Researcher: The target is a DUF2787 domain-containing protein from Vibrio: MIEKHYGDLTLNSKLHQQLEQTIARYSIPKDTTRIALNCRNTSYYKTKEGVAPVEIQLKRENSRSDWNLVFVANFTYQDQATDSLDVYLYFHLLNHWCYQPDAGAASLSHPITTKVFQAWMCAFHEHLTQHVFDDIQVTQVR

The starting antibody Fv, numbered sequentially along each chain, is: VH: QITLKESGPTLVKPTQTLTLTCTFSGFSDPNKFVVDSWIRQPPGKALEWLALILFRNYPGNNPSLKSRLTVTKDTSKNQVVLTMTNMDPVDTATYYCARQDLTTGFEYWGQGTLVTVSS VL: DIQMTQSPSSLSTSVGDRVTITCRASQGNGLSLAWYQQKPGKAPKLLIYEIDILESGVASRFSGSGSGTDFTFTISSLQPEDVATYFCQQFNGSSITFGQGTKLEIK

In silico complex, binder last:
Amino acid sequence: MIEKHYGDLTLNSKLHQQLEQTIARYSIPKDTTRIALNCRNTSYYKTKEGVAPVEIQLKRENSRSDWNLVFVANFTYQDQATDSLDVYLYFHLLNHWCYQPDAGAASLSHPITTKVFQAWMCAFHEHLTQHVFDDIQVTQVR
Amino acid sequence: QITLKESGPTLVKPTQTLTLTCTFSGFSDPNKFVVDSWIRQPPGKALEWLALILFRNYPGNNPSLKSRLTVTKDTSKNQVVLTMTNMDPVDTATYYCARQDLTTGFEYWGQGTLVTVSS
Amino acid sequence: DIQMTQSPSSLSTSVGDRVTITCRASQGNGLSLAWYQQKPGKAPKLLIYEIDILESGVASRFSGSGSGTDFTFTISSLQPEDVATYFCQQFNGSSITFGQGTKLEIK
Repeated sequence: MIEKHYGDLTLNSKLHQQLEQTIARYSIPKDTTRIALNCRNTSYYKTKEGVAPVEIQLKRENSRSDWNLVFVANFTYQDQATDSLDVYLYFHLLNHWCYQPDAGAASLSHPITTKVFQAWMCAFHEHLTQHVFDDIQVTQVR
Repeated sequence: QITLKESGPTLVKPTQTLTLTCTFSGFSDPNKFVVDSWIRQPPGKALEWLALILFRNYPGNNPSLKSRLTVTKDTSKNQVVLTMTNMDPVDTATYYCARQDLTTGFEYWGQGTLVTVSS
Repeated sequence: DIQMTQSPSSLSTSVGDRVTITCRASQGNGLSLAWYQQKPGKAPKLLIYEIDILESGVASRFSGSGSGTDFTFTISSLQPEDVATYFCQQFNGSSITFGQGTKLEIK
């Protein structure tokens, strides 16, 4: 289904289960090897406030293989005047790096950045549980 | 059609500052999930990474050259600019810009521009 | 700073042969490793990214594998159009390093 372990990182168990349940709701063609899960609160696009949209990309070798998360990210408008979204937090799970505004790129294997990712996972899980996202979509990338 | 094109001087004298511009065309979304890079290759030698910009505007420079390098990105012009100070004949190389789209995995390269440094 | 040591520096073999090129990183774990093909007078062409994923439109005879600091690029059956120089490249979010290249020729 979905791989839990990314080097020394392990997905939060409740989030992992929620992701598997979410992906299971979609009919994914057997030849699809990469998908994007997008979780949005549609009011965010109007107000530019509240819970920012999230994208998670998953890849697999074939229809019999488990999905691996490639990255998880969220996106924000910089301010009320900006008309496009920018990456805010980006965690590349397979290659163990992350990006934070003003701090830039850092190793995701470092204990401090690992804690930031774990906190992010807890927040995202809570938002899913509370149905904060009113638009959840899975789309084919590859 | 997606293209990247390097532009700037092809002949530079020692101690001068080189400025190269990479212009991006054909991308439907502006510049948000990409890594833009400058790479050079001396004739017959290996590729050497110079600098990158992660996402909107976070720069990373090759540590061995970082005091000489500045990289900036102007999304309104679809351009990434490299400035390299105190040029020397050993800096003679073909200079490439490249973009990797981290959302799709696709990667694009310019054709390269040869910069010759001679007195 | 991560150094990439690529071997061999040159290789001459026959059409149909299996070709293996290796890269070793001086440090690191979980590196994003890519393999490039470069023909004379041309920009490098990405063949494989994220260690083992073929870029769109790349022939299935090309493959990558590895983990930790040791990585391998393979051509399962060499074709005449595969004559080129091959480079490995790591990306860790903040920096990029290339191997020194392997010049591949046909006997």

Modeller: All structures and binding effects here are computed predictions, not measurements.

Researcher: With H: and L: marking the antibody's heavy and light chains, and target residues unprefixed, does T to E at position H:103 make a worse binder?

Modeller: No, it is predicted to bind better, and becomes the baseline. In CDR-H3, threonine hydrogen-bonds to Q57 through its backbone. Glutamate also bonds to Q57 and rests against R34, whose positive charge may offset repulsion from nearby E55. Contacts shift elsewhere too, so the gain may not be purely local.

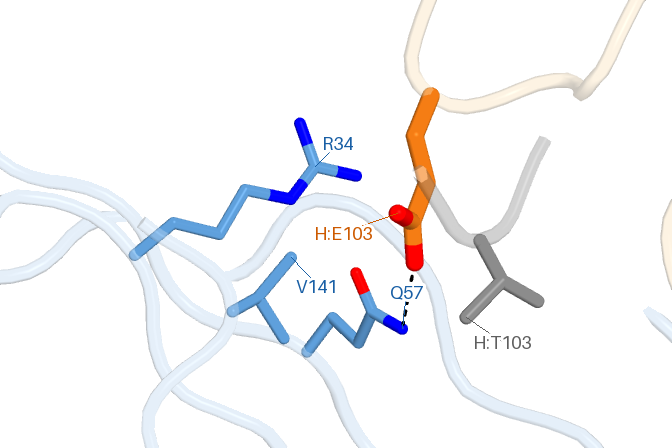
T to E at position H:103 near R34, Q57 and V141, with the old side chain (gray) overlaid on the new pose (orange) and target residues in blue. These views use one predicted model apiece and draw its polar contacts as dashes; the text follows the consensus of the predictions, so the two can differ.

Researcher: Does K to P at position H:32 leave the target bound more firmly?

Modeller: Yes, more firmly in the model, and this mutation is kept too. The CDR-H1 lysine touches F75 and forms a salt bridge with E55; proline retains only F75. The contacts don't explain the gain, though proline might stiffen the loop.

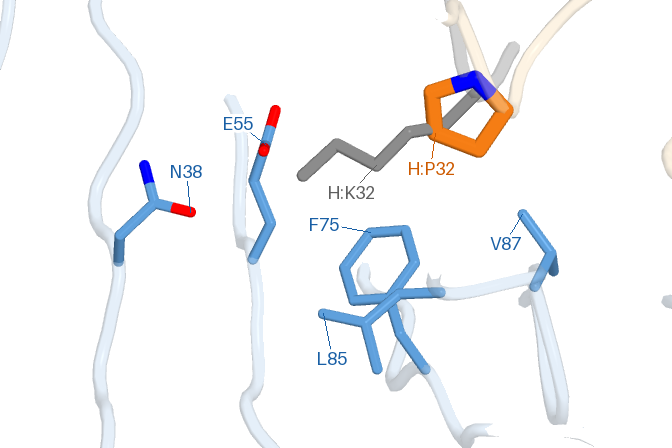
K to P at position H:32, with E55, F75 and L85.

Researcher: If built, would a mutant with Y to S at position H:58 beat the baseline?

Modeller: Most likely, yes, and it becomes the new baseline. The CDR-H2 tyrosine lies against Y99, A103 and G104, while serine touches only Y99. Hydrogen bonds involving backbone atoms appear from H:F55 to Y99 and from H:R56 to D86 and V87, although the latter's salt bridge to D86 goes. Removing bulk may let the loop settle against the target's strands.

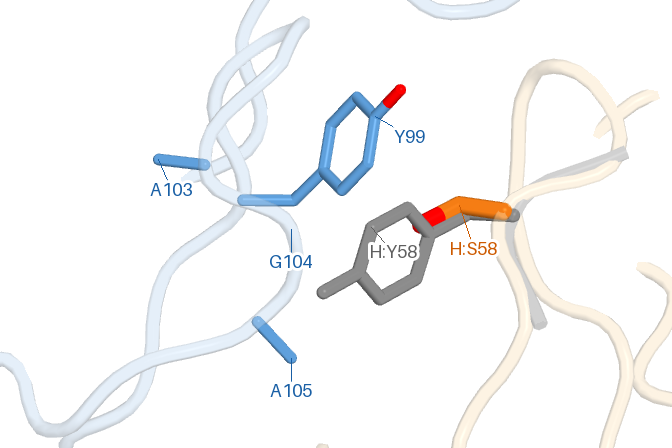
Y to S at position H:58, with Y99, A103 and G104.

Researcher: Could I to E at position L:53 cost some grip?

Modeller: No, the predicted grip stays as before, and so does the baseline. This CDR-L2 residue trades packing against R142 for a salt bridge with it. The charge pair may only repay the cost of shedding water.

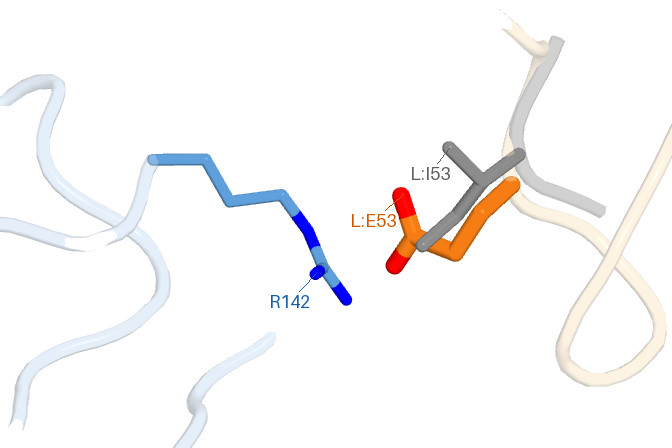
I to E at position L:53, with R142.

Researcher: Is the binder worse after P to R at position H:32?

Modeller: No, it is predicted to bind about the same. Arginine keeps the F75 contact and also reaches L85, without evident benefit. Proline stays.

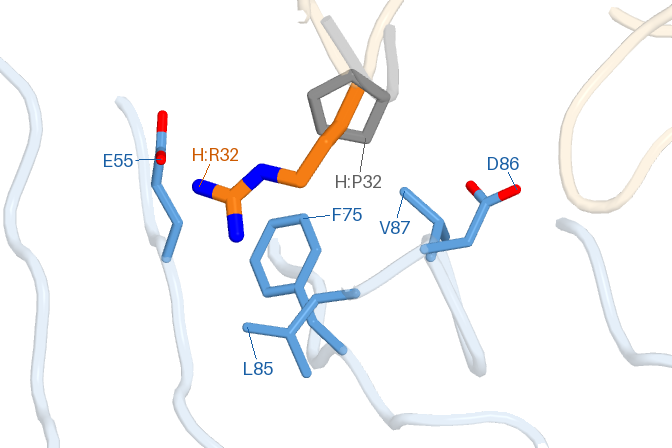
P to R at position H:32, with E55, F75 and L85.

Researcher: I'm curious whether R to T at position H:56 holds the target more firmly.

Modeller: No, far less firmly, by prediction. The CDR-H2 arginine hydrogen-bonds with T76, D86 and V87 and lies against Y88 and Y99. Threonine is probably too short to span that patch, but the mutant cannot be placed reliably, so its contacts are unknown.

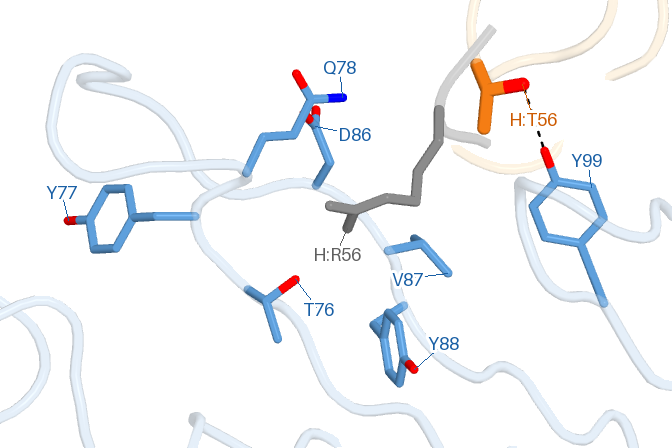
R to T at position H:56, with T76, D86, V87 and Y88.

Researcher: Would R to K at position H:56 beat the baseline?

Modeller: Probably not; they are predicted to be even, so arginine remains. Lysine gives up arginine's network but forms a salt bridge with D86. A long, positive side chain seems able to serve here in more than one way.

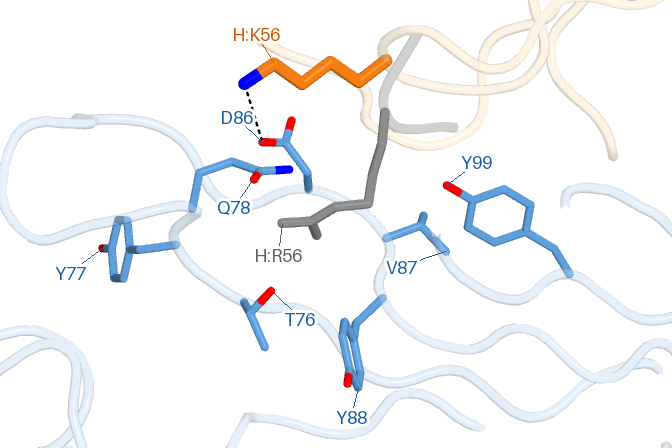
R to K at position H:56, with T76, D86 and Y99.

Researcher: Could N to H at position L:92 loosen the grip?

Modeller: No, the modelled grip is unchanged. In CDR-L3, asparagine only grazes W97, whereas histidine leans on it and hydrogen-bonds to the N95 backbone. Meanwhile H:S58 loses Y99, and the mutation is not kept.

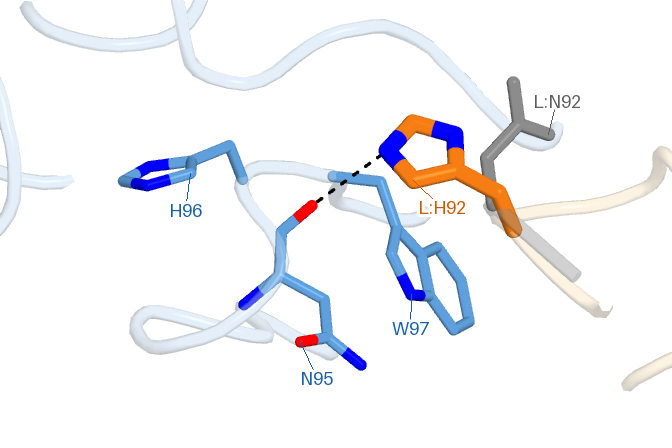
N to H at position L:92, with N95, H96 and W97.

Researcher: Does R to V at position H:56 make a worse binder?

Modeller: Yes, predicted binding is worse. Valine merely touches D86, and H:F55 loses its W97 contact and its hydrogen bond to Y99. Lysine causes those same H:F55 losses without penalty, which suggests that the missing charge or reach is what hurts.

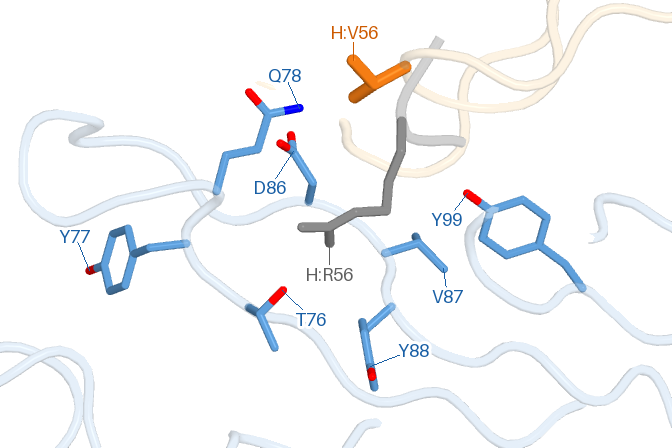
R to V at position H:56, with D86, V87 and Y99.

Researcher: Is the target held more firmly with G to A at position L:30?

Modeller: No, just as firmly in the model. This CDR-L1 glycine skims L94 and N95. Alanine adds a backbone hydrogen bond to N95, but that target loop seems to offer little reward, and glycine stays.

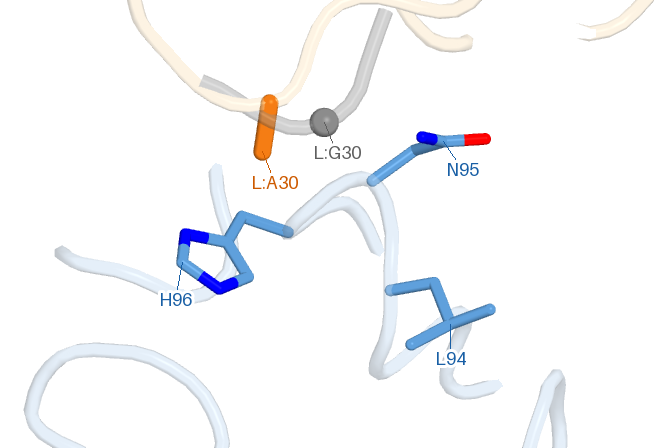
G to A at position L:30, with L94, N95 and H96.

Researcher: Would a mutant with Y to R at position L:49 outdo the baseline?

Modeller: Probably not; the prediction is a tie. This framework tyrosine hardly reaches R142, and arginine finds no lasting contact, so little appears to be lost or gained.

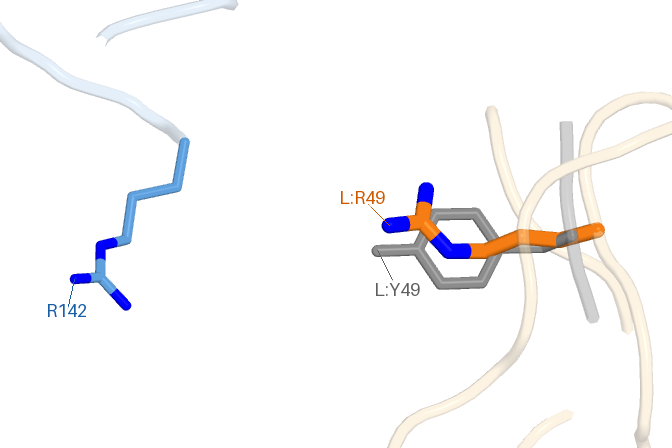
Y to R at position L:49, with R142.

Researcher: Could L to F at position H:102 cost some grip?

Modeller: Yes, the predicted grip loosens. Both side chains sit against Y90 and W97 from CDR-H3, so the contacts alone don't explain it. The larger, flat ring may fit these aromatic residues less comfortably than leucine does.

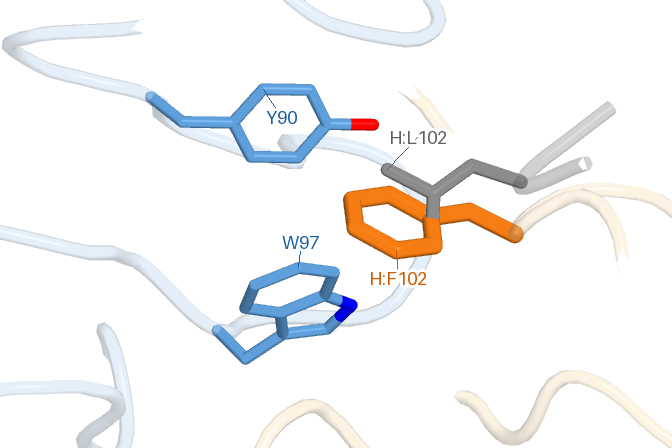
L to F at position H:102, with Y90 and W97.

Researcher: Is binding worse after L to T at position H:54?

Modeller: Yes, it is predicted to be far worse. The CDR-H2 leucine rests on W97, while threonine instead touches and hydrogen-bonds to Y99. H:F55 also loses W97, and H:R56 stops packing against V87. A polar bond apparently cannot replace this hydrophobic packing.

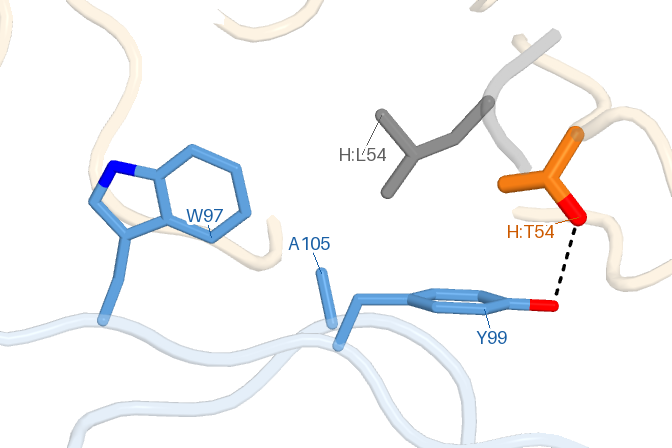
L to T at position H:54, with W97, Y99 and A105.

Researcher: I wonder whether G to S at position L:30 gives a firmer hold.

Modeller: No, the computed hold is about equal. Like glycine, serine only brushes N95, though neighbouring L:L31 gains a backbone hydrogen bond to it. As with alanine, bonding to N95 brings no evident advantage.

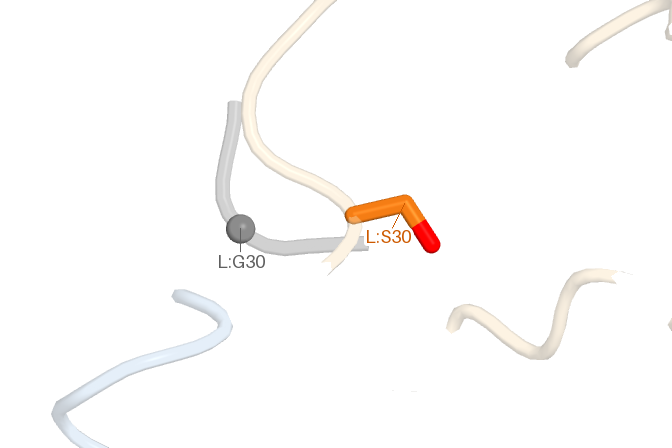
G to S at position L:30, with the old binder overlaid on the new pose and no target residue near enough to draw.

Researcher: Would P to K at position H:32 beat the baseline?

Modeller: Probably not; they come out even in the model. Lysine keeps F75 and adds L85, while H:R56 and H:S58 lose contact with Y99. Proline stays, but its earlier advantage over lysine does not reappear. That advantage may depend on the surroundings, which now include H:S58.

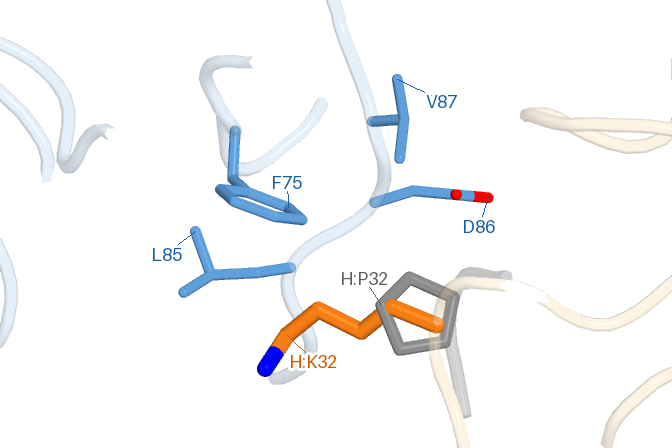
P to K at position H:32, with F75, L85 and D86.

Researcher: Might G to P at position L:93 weaken the grip?

Modeller: No, the expected grip is the same. Proline turns this CDR-L3 glycine's glancing contacts with W97 and A105 into closer packing, while H:S58 loses Y99. With no net gain, the baseline stands.

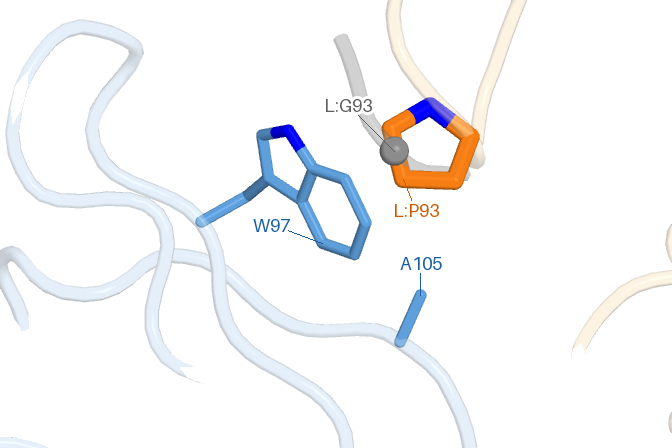
G to P at position L:93, with W97 and A105.

Researcher: Does F to S at position H:55 leave a worse binder?

Modeller: Yes, far worse, as modelled. This CDR-H2 phenylalanine nestles among V87, Y90, W97 and Y99, and its backbone bonds to Y99. Serine trades all that for contact and a hydrogen bond with D86, and H:R56 loses several interactions too. The ring probably anchors the loop.

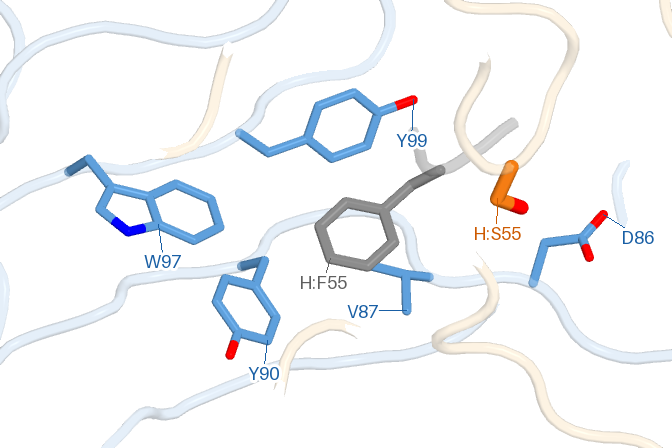
F to S at position H:55, with D86, V87, Y90, W97 and Y99.

Researcher: Which design is best overall?

Modeller: The one combining T to E at position H:103, K to P at position H:32 and Y to S at position H:58. It is predicted to bind far better than the start, with a confidently modelled interface: VH: QITLKESGPTLVKPTQTLTLTCTFSGFSDPNPFVVDSWIRQPPGKALEWLALILFRNSPGNNPSLKSRLTVTKDTSKNQVVLTMTNMDPVDTATYYCARQDLETGFEYWGQGTLVTVSS VL: DIQMTQSPSSLSTSVGDRVTITCRASQGNGLSLAWYQQKPGKAPKLLIYEIDILESGVASRFSGSGSGTDFTFTISSLQPEDVATYFCQQFNGSSITFGQGTKLEIK

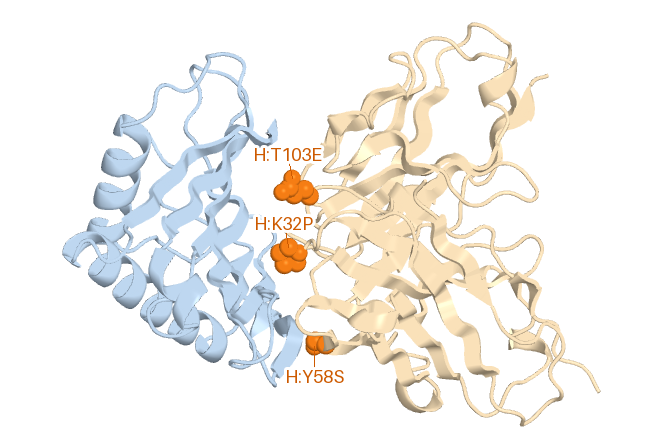
The final complex, with the target pale blue, the binder pale orange and side chains that differ from the start as orange spheres.

Researcher: What does this target want from a binder?

Modeller: The predictions favor hydrophobic cover for the strands bearing V87, Y90, W97 and Y99, supplied by H:L54, H:F55 and H:L102, with H:F33, never varied here, extending to F71 and F75. They favor long, positive arginine or lysine at H:56 beside D86, small serine over tyrosine at H:58, and glutamate over threonine at H:103 beside Q57. At H:32, proline, lysine and arginine all serve in the final setting.

L:E50, also never varied, pairs with R34, K59 and R142, while the light-chain mutations tried make little predicted difference. The changes to avoid are small polar residues at H:54 or H:55, short branched ones at H:56, and phenylalanine at H:102.